The binder covered a stretch of a bacterial acyl carrier protein where short helices and their connecting loops brought hydrophobic side chains together with acidic and polar ones. It was a nanobody, numbered here sequentially along its chain rather than by an antibody convention.

Target sequence: MTVLNETTIRSALRAFIMESFLFGNTEQAFDDSDSFMENGIVDSTGILELISFIEEQYNIQIDDEELIPENLDSINNLVSFIARKTAKMG

Starting nanobody: QVQLVESGGGLVQPGGSLRLSCAASGITISKYAMGWYRQAPGKQRELVARSPRKIGPIYADSVKGRFTISRDNDKSTVYLQMNSLKPEDTAVYYCNILEYNPPVFIISESWGQGTQVTVSS

Folding the sequences together gives this model.
């Protein structure tokens, strides 16, 4: 049993991306598999906001070596990463 | 060396229009996201519009329906068409380009020097 439900994590991440990277532009289709960086929807401030949101929301610490696209560059990547980090906690 | 030069600012009456241009050199703009930001005196710089790579334009709520971002890749130029201008639109307008160079999860940003837009009766 996980502490966090994957559906709840996806919902929170979708809301964050919509507000913070898409600025509430709901007409823009953006799939859970789409790359943030390749699509160019995030700037340097947005990266810091994403990291802060995840660390605060899920009470984890993202180490420097974990700042890689495979962990962070899509909603799917983030869901998998958060699941791995929170499973270690308990 | 990436250089961005904004132009087209000026003084205009409320309800008027301006078109800003941002000419880029040293980079192939079709490969990157580009955007317009603005900064009014005493305020923080804020996003106005962004032209991502694979999805349509993104606009701040305060300018939706009035401003349009567009590109001319052959001229290496991004534009901001500003219609129905209000005094609240008064600011220095900056364009930028966002560079993502994998495999690192880092954005490099290049900025122009800005162009002043003043909306006053």
């Amino acid at each position: 049993m996980t502490v966090l439900n994957e559906t709840t994590i996806r919902s929170a991440l979708r809301a964050f991306i919509m507000e913070s990277f898409l600025f509430g532009n709901t007409e823009q289709a953006f799939d859970d598999s789409d790359s943030f960086m390749e699509n160019g929807i995030v700037d340097s401030t947005g990266i810091l906001e994403l990291i802060s949101f995840i660390e605060e929301q899920y009470n984890i610490q993202i180490d420097d070596e974990e700042l890689i696209p495979e962990n962070l560059d899509s909603i799917n990547n983030l869901v998998s990463f958060i699941a791995r980090k929170t499973a270690k906690m308990g | 060396q990436v250089q961005l030069v904004e132009s087209g600012g000026g003084l205009v009456q409320p309800g008027g229009s301006l078109r800003l241009s941002c000419a880029a050199s040293g980079i192939t703009i079709s490969k990157y996201a580009m955007g317009w930001y603005r900064q009014a005196p005493g305020k923080q710089r804020e996003l106005v519009a962004r032209s991502p790579r694979k999805i349509g334009p993104i606009y701040a709520d305060s300018v939706k329906g009035r401003f349009t971002i567009s590109r001319d890749n052959d001229k290496s130029t991004v534009y901001l068409q500003m219609n129905s201008l209000k005094p609240e639109d008064t600011a220095v307008y900056y364009c930028n380009i966002l560079e993502y160079n994998p495999p690192v999860f880092i954005i490099s940003e290049s900025w122009g020097q800005g162009t002043q837009v003043t909306v006053s009766s």

All structures and outcomes here were computed, and no affinity was measured.

At the start, the binder's CDR2 lay along target residues L22 to Q28 and E38 to I41, while binder R50 and Y37 engaged target D43. CDR3 reached the region from target M37 to L50 and the segment from I68 to D73. Each design carried two binder mutations and was compared with the incumbent, the best design up to that point.

## Design 1: positions 58 and 98

With I to M at position 58 and L to V at position 98 in place, predicted binding fell sharply. In CDR2, I58 had rested against target L22, F23 and N25, and in CDR3, L98 against target D43. The variant could not be placed reliably, so the contacts could not show whether the flexible methionine or the shorter valine was responsible.

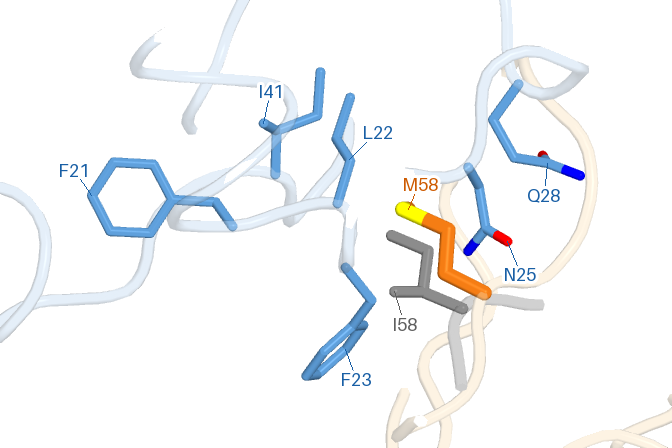
I to M at position 58 near target L22, F23 and N25, with the old side chain gray, the new one orange and target residues blue. Throughout, dashed lines are the polar contacts of just the one model drawn; only those that persist from model to model count as bonds in the text.

## Design 2: positions 58 and 100

The modelled grip of the variant with I to F at position 58 and Y to G at position 100 loosened. F58 kept target L22 and F23 but traded N25 for Q28. In CDR3, glycine left only a trace of the tyrosine's contact with target M37, and binder R50 lost its salt bridge to target D43. Either loss could have contributed.

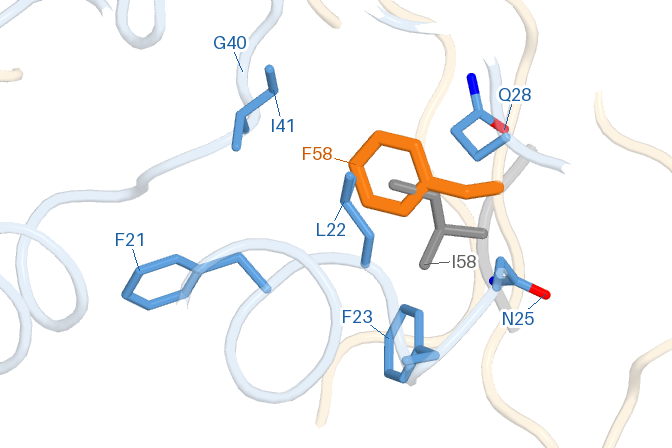
I to F at position 58, with target L22, F23, N25 and Q28.

## Design 3: positions 58 and 106

For the variant with I to L at position 58 and I to W at position 106, we expected stronger binding than the incumbent's. L58 kept the isoleucine's partners and added target Q28. In CDR3, I106 had only grazed target M37 and I47, whereas the broad tryptophan ring settled against I47 and L48. The added hydrophobic burial plausibly outweighed a lost hydrogen bond from binder R50 to the target I41 backbone. Both mutations were carried forward.

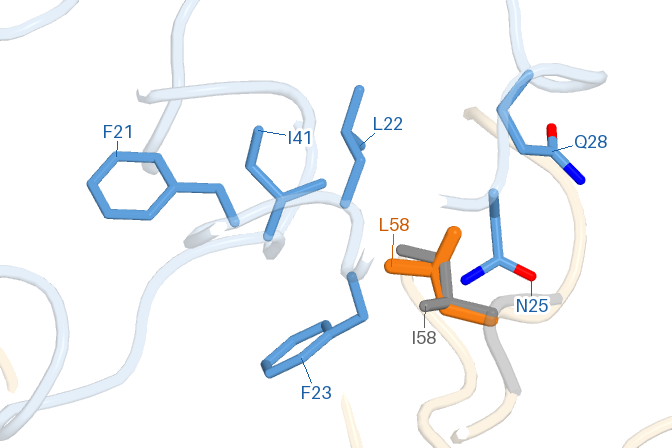
I to L at position 58, with target L22, F23, N25 and Q28.

## Design 4: positions 56 and 105

As long as G to D at position 56 and F to T at position 105 were included, the binder was predicted to fall far short of the incumbent. No dependable complex emerged. F105 had nestled among target M37, I47, L50, L67, I68, P69, L72 and D73, a largely hydrophobic pocket that a small, polar threonine would fill poorly. Aspartate might also have strained CDR2, where the G56 backbone had bonded to target Q28.

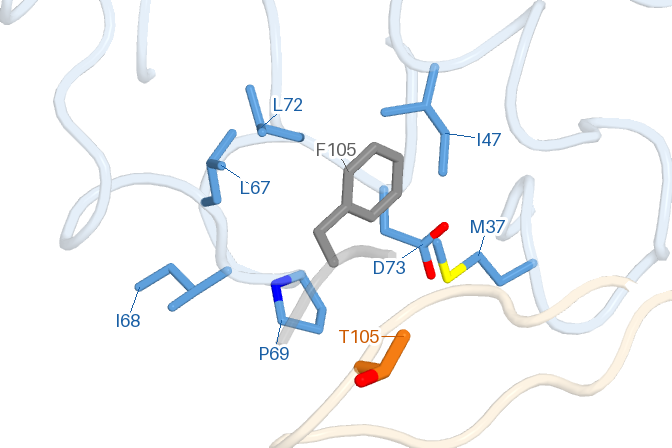
F to T at position 105, laid onto the earlier design's pose among target M37, I47, P69 and L72.

## Design 5: positions 54 and 109

Against the incumbent, the variant with K to D at position 54 and E to L at position 109 lost heavily on predicted affinity. Its placement was uncertain, but both mutations removed polar partners. K54 had formed a salt bridge with target E38, which aspartate would be expected to repel. E109, though close to the like charge of target D43, had hydrogen-bonded to the side chain and backbone of S44, something a leucine side chain could not do.

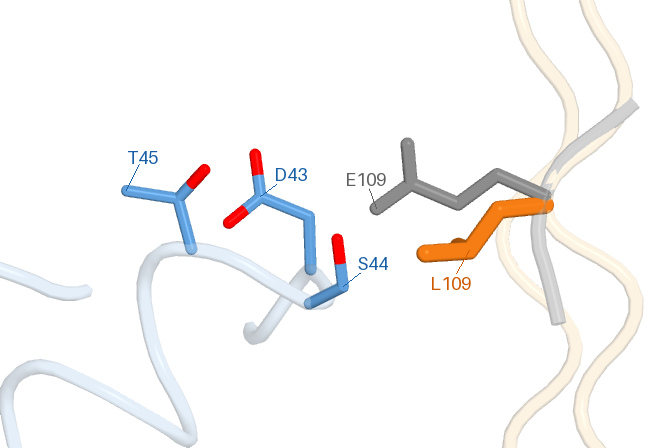
E to L at position 109, laid onto the earlier design's pose beside target D43, S44 and T45.

## Design 6: positions 50 and 109

Once R to A at position 50 and E to D at position 109 were introduced, the nanobody became a much weaker binder in the prediction, with no trustworthy pose. Alanine removed the charge that had paired with target D43. Aspartate kept the acid that had met target S44, on a shorter arm, so the lost salt bridge seemed the likelier cause.

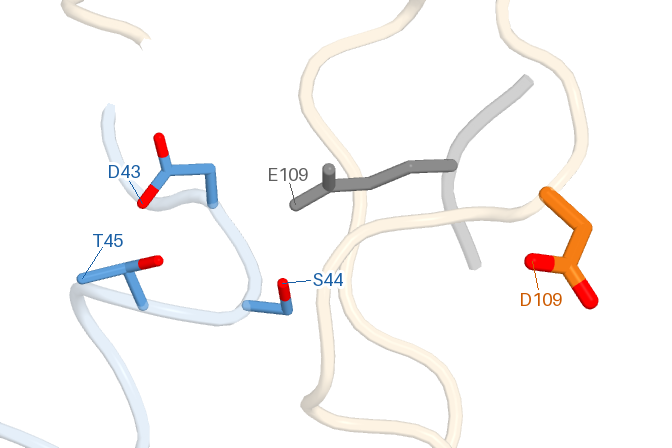
E to D at position 109, overlaid on the earlier design's pose near target D43, S44 and T45.

## Design 7: positions 50 and 58

With R to L at position 50 and L to F at position 58 in place, computed binding dropped steeply. L50 lay against target G40 but could not pair with D43, which also lost its hydrogen bond from binder Y37. F58 again gave up target N25. A new salt bridge from binder R53 to target E38 apparently did not make up for stripping D43 of its polar partners.

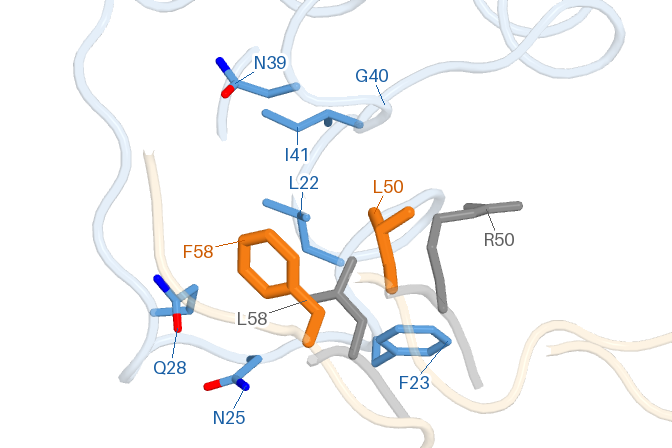
R to L at position 50 and L to F at position 58, with target L22, F23, N25, Q28 and G40.

## Design 8: positions 52 and 100

The predicted grip of the variant with P to E at position 52 and Y to K at position 100 loosened greatly. P52 had leaned on target I41, and Y100 on target M37 and E38. Both mutations put charges beside hydrophobic residues, and losing proline might have unsettled CDR2. Without a credible pose, these remained guesses.

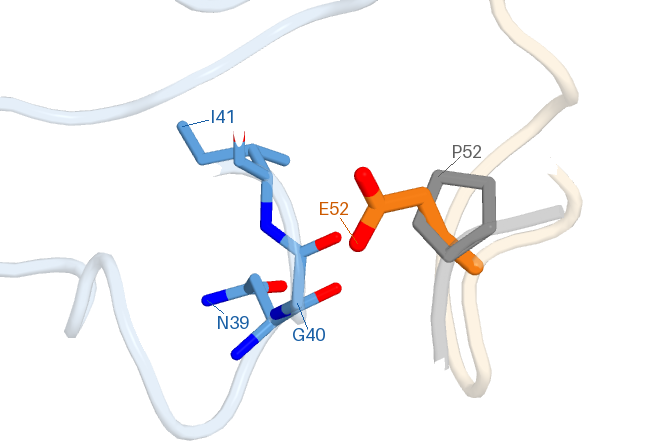
P to E at position 52, laid onto the earlier design's pose near target N39, G40 and I41.

## Design 9: positions 50 and 100

For the variant with R to K at position 50 and Y to L at position 100, we expected far weaker binding than the incumbent's. Lysine kept the salt bridge to target D43, touched F23 and bonded to the I41 backbone. L100 kept target M37 but lost E38. The contacts did not explain so large a drop, though arginine's flat, multiply bonding head or tyrosine's ring might have mattered.

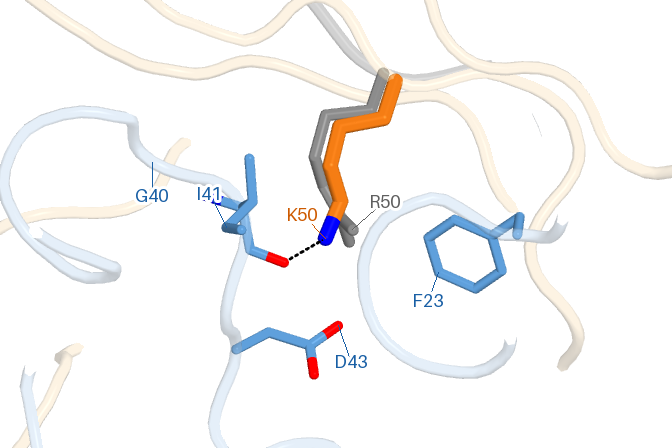
R to K at position 50, with target F23, G40, I41 and D43.

## Design 10: positions 53 and 103

As long as R to Y at position 53 and P to T at position 103 were included, the binder was predicted to outbind the incumbent. Y53 kept the backbone hydrogen bond with target N39 but lost arginine's bond to the E38 backbone. T103, like the proline, only brushed target I68 and P69. The gain may have been indirect, since binder F105 now reached target F36 and binder R50 regained the target I41 backbone. This design became the incumbent.

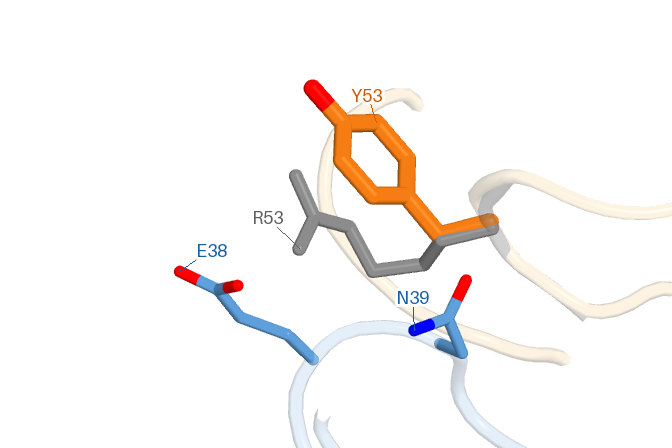
R to Y at position 53, beside target E38 and N39.

## Design 11: positions 50 and 56

Against the incumbent, the variant with R to P at position 50 and G to L at position 56 lost badly on predicted affinity. Proline, with neither charge nor hydrogen-bond donor, gave up target D43 and I41 and found no lasting partner. L56 only skimmed target Q28, to which the glycine backbone had bonded. Binder Y59 also lost its bond to target N25, suggesting a wider disturbance of CDR2.

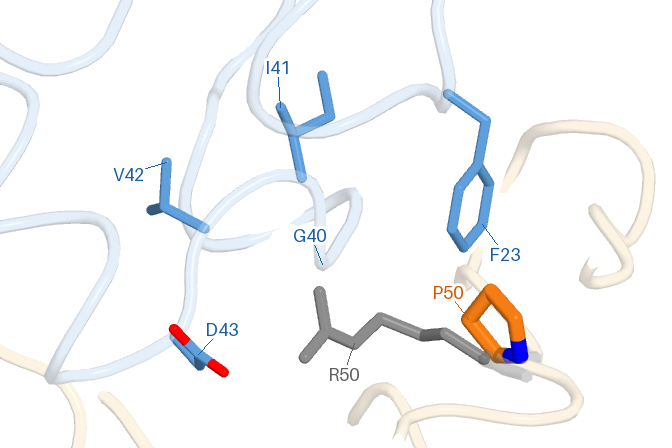
R to P at position 50, with target G40, I41 and D43.

## Design 12: positions 54 and 58

Once K to R at position 54 and L to I at position 58 were introduced, the nanobody was predicted to be neither a tighter nor a weaker binder. R54 lost the salt bridge to target E38, and I58 kept only target L22 and F23, while binder P57 regained a backbone bond to target Q28. The tie suggested that this salt bridge was dispensable and that W106 might have mattered more than L58 in design 3. The incumbent stayed.

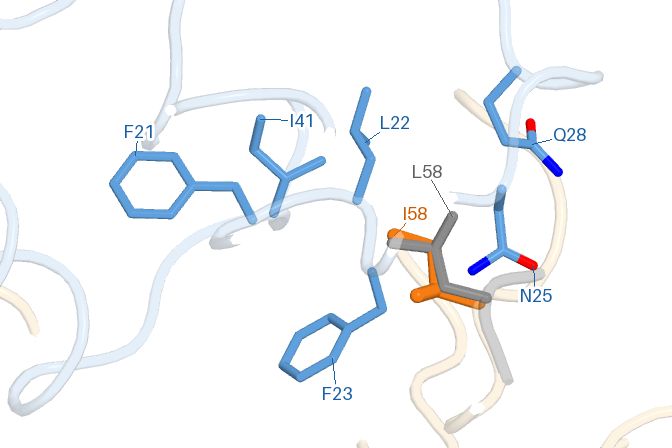
L to I at position 58, with target L22, F23, N25 and Q28.

## Design 13: positions 53 and 99

With Y to R at position 53 and E to R at position 99 in place, predicted binding rose. The restored R53 made the same backbone bond with target N39, and neither residue at position 99 in CDR3 held a persistent target contact. Binder I55 and P57 gained contacts with target Q28. The added positive charge may have suited this acidic target, but the direct contacts did not explain the gain. Both mutations entered the incumbent.

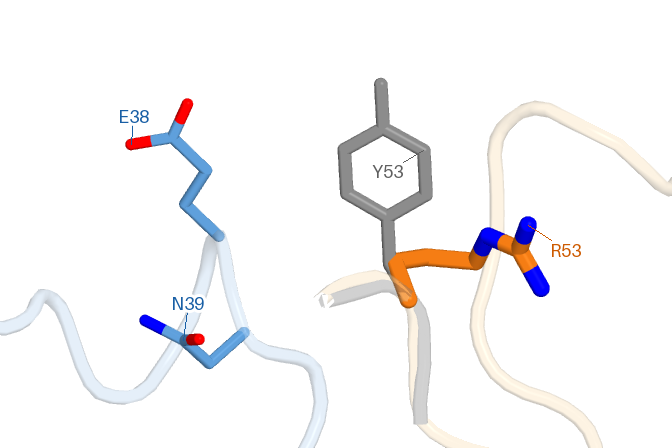
Y to R at position 53, beside target E38 and N39.

## Design 14: positions 55 and 58

The computed grip of the variant with I to L at position 55 and L to S at position 58 loosened markedly. L55 kept target I41 but lost Q28. The small, polar S58 touched target F23 in place of L22, N25 and Q28. Binder R50 and R53 also lost their bonds to the target I41 and N39 backbones, so CDR2 had probably shifted with less nonpolar bulk to seat it.

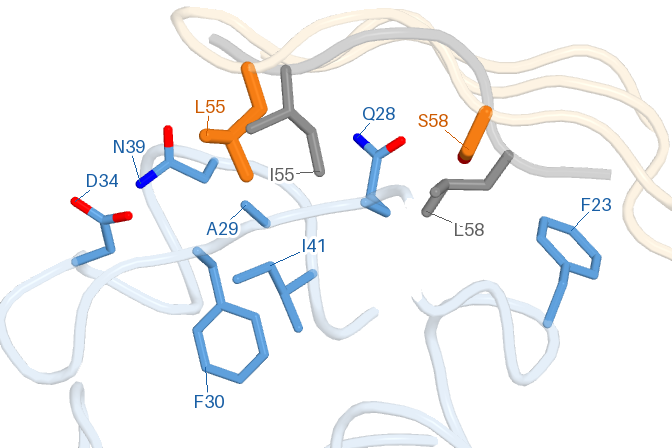
I to L at position 55 and L to S at position 58, with target F23, Q28, N39 and I41.

## Design 15: positions 50 and 103

For the variant with R to F at position 50 and T to S at position 103, we expected much weaker binding than the incumbent's. The model found no convincing arrangement. T103 had been marginal, near target I68 and P69, so suspicion fell on phenylalanine, which could replace neither the salt bridge to target D43 nor the bond to the I41 backbone.

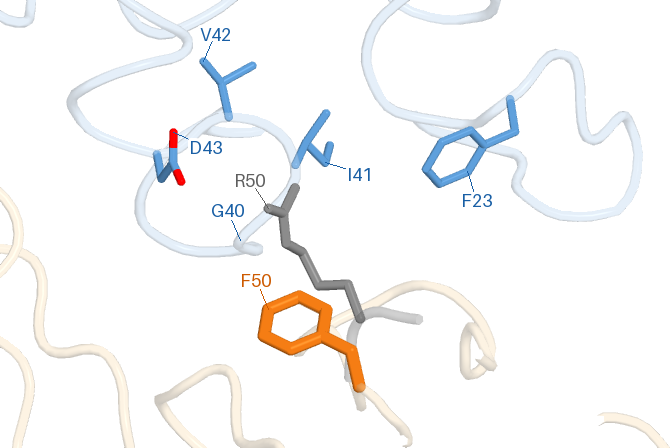
R to F at position 50, with target F23, I41 and D43.

## Design 16: positions 59 and 107

As long as Y to T at position 59 and I to Y at position 107 were included, the binder was predicted to trail the incumbent by a wide margin. T59 lost the backbone bond to target N25 and only grazed F23. Y107 kept the isoleucine's contacts with target M37, V42, D43 and I47 and added hydrogen bonds to the F36, M37 and V42 backbones. These may have come at the cost of crowding or a shifted CDR2, where binder K54 lost target E38 and binder I55 lost target Q28.

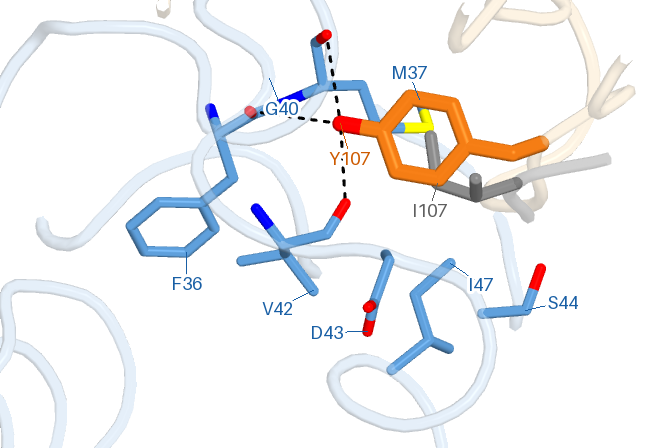
I to Y at position 107, among target F36, M37, V42, D43 and I47.

## Design 17: positions 104 and 106

Against the incumbent, the variant with V to E at position 104 and W to T at position 106 lost by a long way on predicted affinity. V104 had lightly touched target M37, L67 and P69, and glutamate found no stable partner there. Threonine gave up the tryptophan's cover of target S44, I47 and L48 and merely brushed M37. Lost burial was a likely cause, though an added acid near an acidic target could also have hurt.

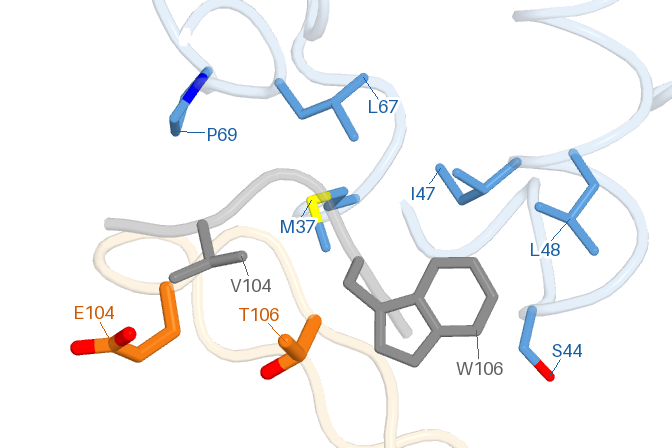
V to E at position 104 and W to T at position 106, with target M37, S44, I47, L48 and P69.

## Design 18: positions 100 and 109

Once Y to F at position 100 and E to D at position 109 were introduced, the nanobody became a weaker binder in the model. F100 still lay against target M37 and E38, and D109 still bonded to target S44 beside D43. These contacts did not explain the decline, which might have reflected the missing hydroxyl or the shorter acid.

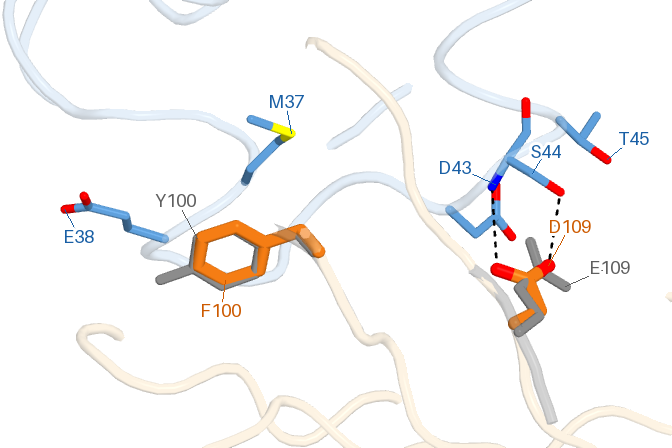
Y to F at position 100 and E to D at position 109, with target M37, E38, D43 and S44.

## Design 19: positions 100 and 109

With Y to L at position 100 and E to D at position 109 in place, predicted binding fell sharply, and the pose could no longer be trusted. This variant differed from design 18 only at position 100, so the further loss traced to leucine in place of phenylalanine. An aromatic ring probably covered target M37 and E38 better than a branched chain did.

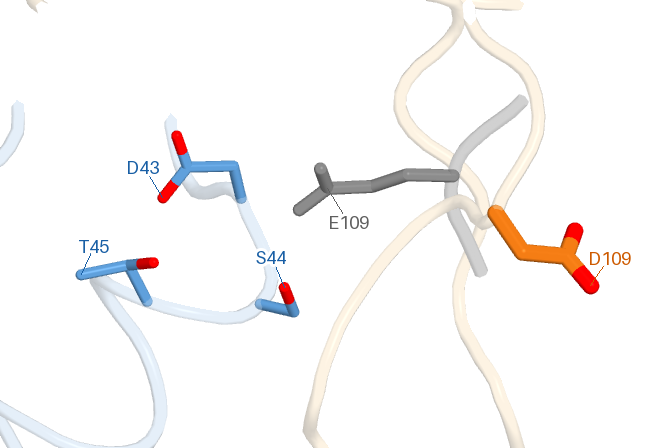
E to D at position 109, placed on the earlier design's pose near target D43, S44 and T45.

## What the predictions favored

The best was design 13, with a confidently modelled interface and far better predicted binding than the start. It carried I to L at position 58, E to R at position 99, P to T at position 103 and I to W at position 106.

Final nanobody: QVQLVESGGGLVQPGGSLRLSCAASGITISKYAMGWYRQAPGKQRELVARSPRKIGPLYADSVKGRFTISRDNDKSTVYLQMNSLKPEDTAVYYCNILRYNPTVFWISESWGQGTQVTVSS

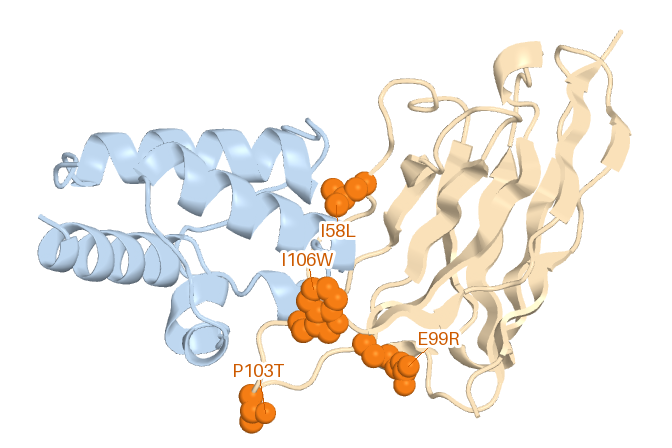
The whole final complex, with the target pale blue, the binder pale orange and side chains that differ from the start as orange spheres.

Because mutations came in pairs, most single-position preferences remained inferences. The predictions favored large hydrophobic side chains in CDR3: F105 in the pocket lined by target F36, M37, I47, L50 and L72, W106 over target I47 and L48, and I107 against target M37 and V42. They also favored an aromatic residue, preferably tyrosine, at binder position 100.

Around target D43 and S44, they favored binder R50, Y37 and E109. Every design that replaced R50 fared far worse, even with lysine. Along target L22 to Q28, they favored leucine or isoleucine at binder position 58, with I55, G56 and Y59 retained. Binder positions 53, 54, 99 and 103 accepted some change.

The changes to avoid were shrinking the hydrophobic anchors, removing the partners of target D43 and adding acidic residues to the binding loops. Extra hydrogen bonds alone, as with Y107, did not ensure better predicted binding.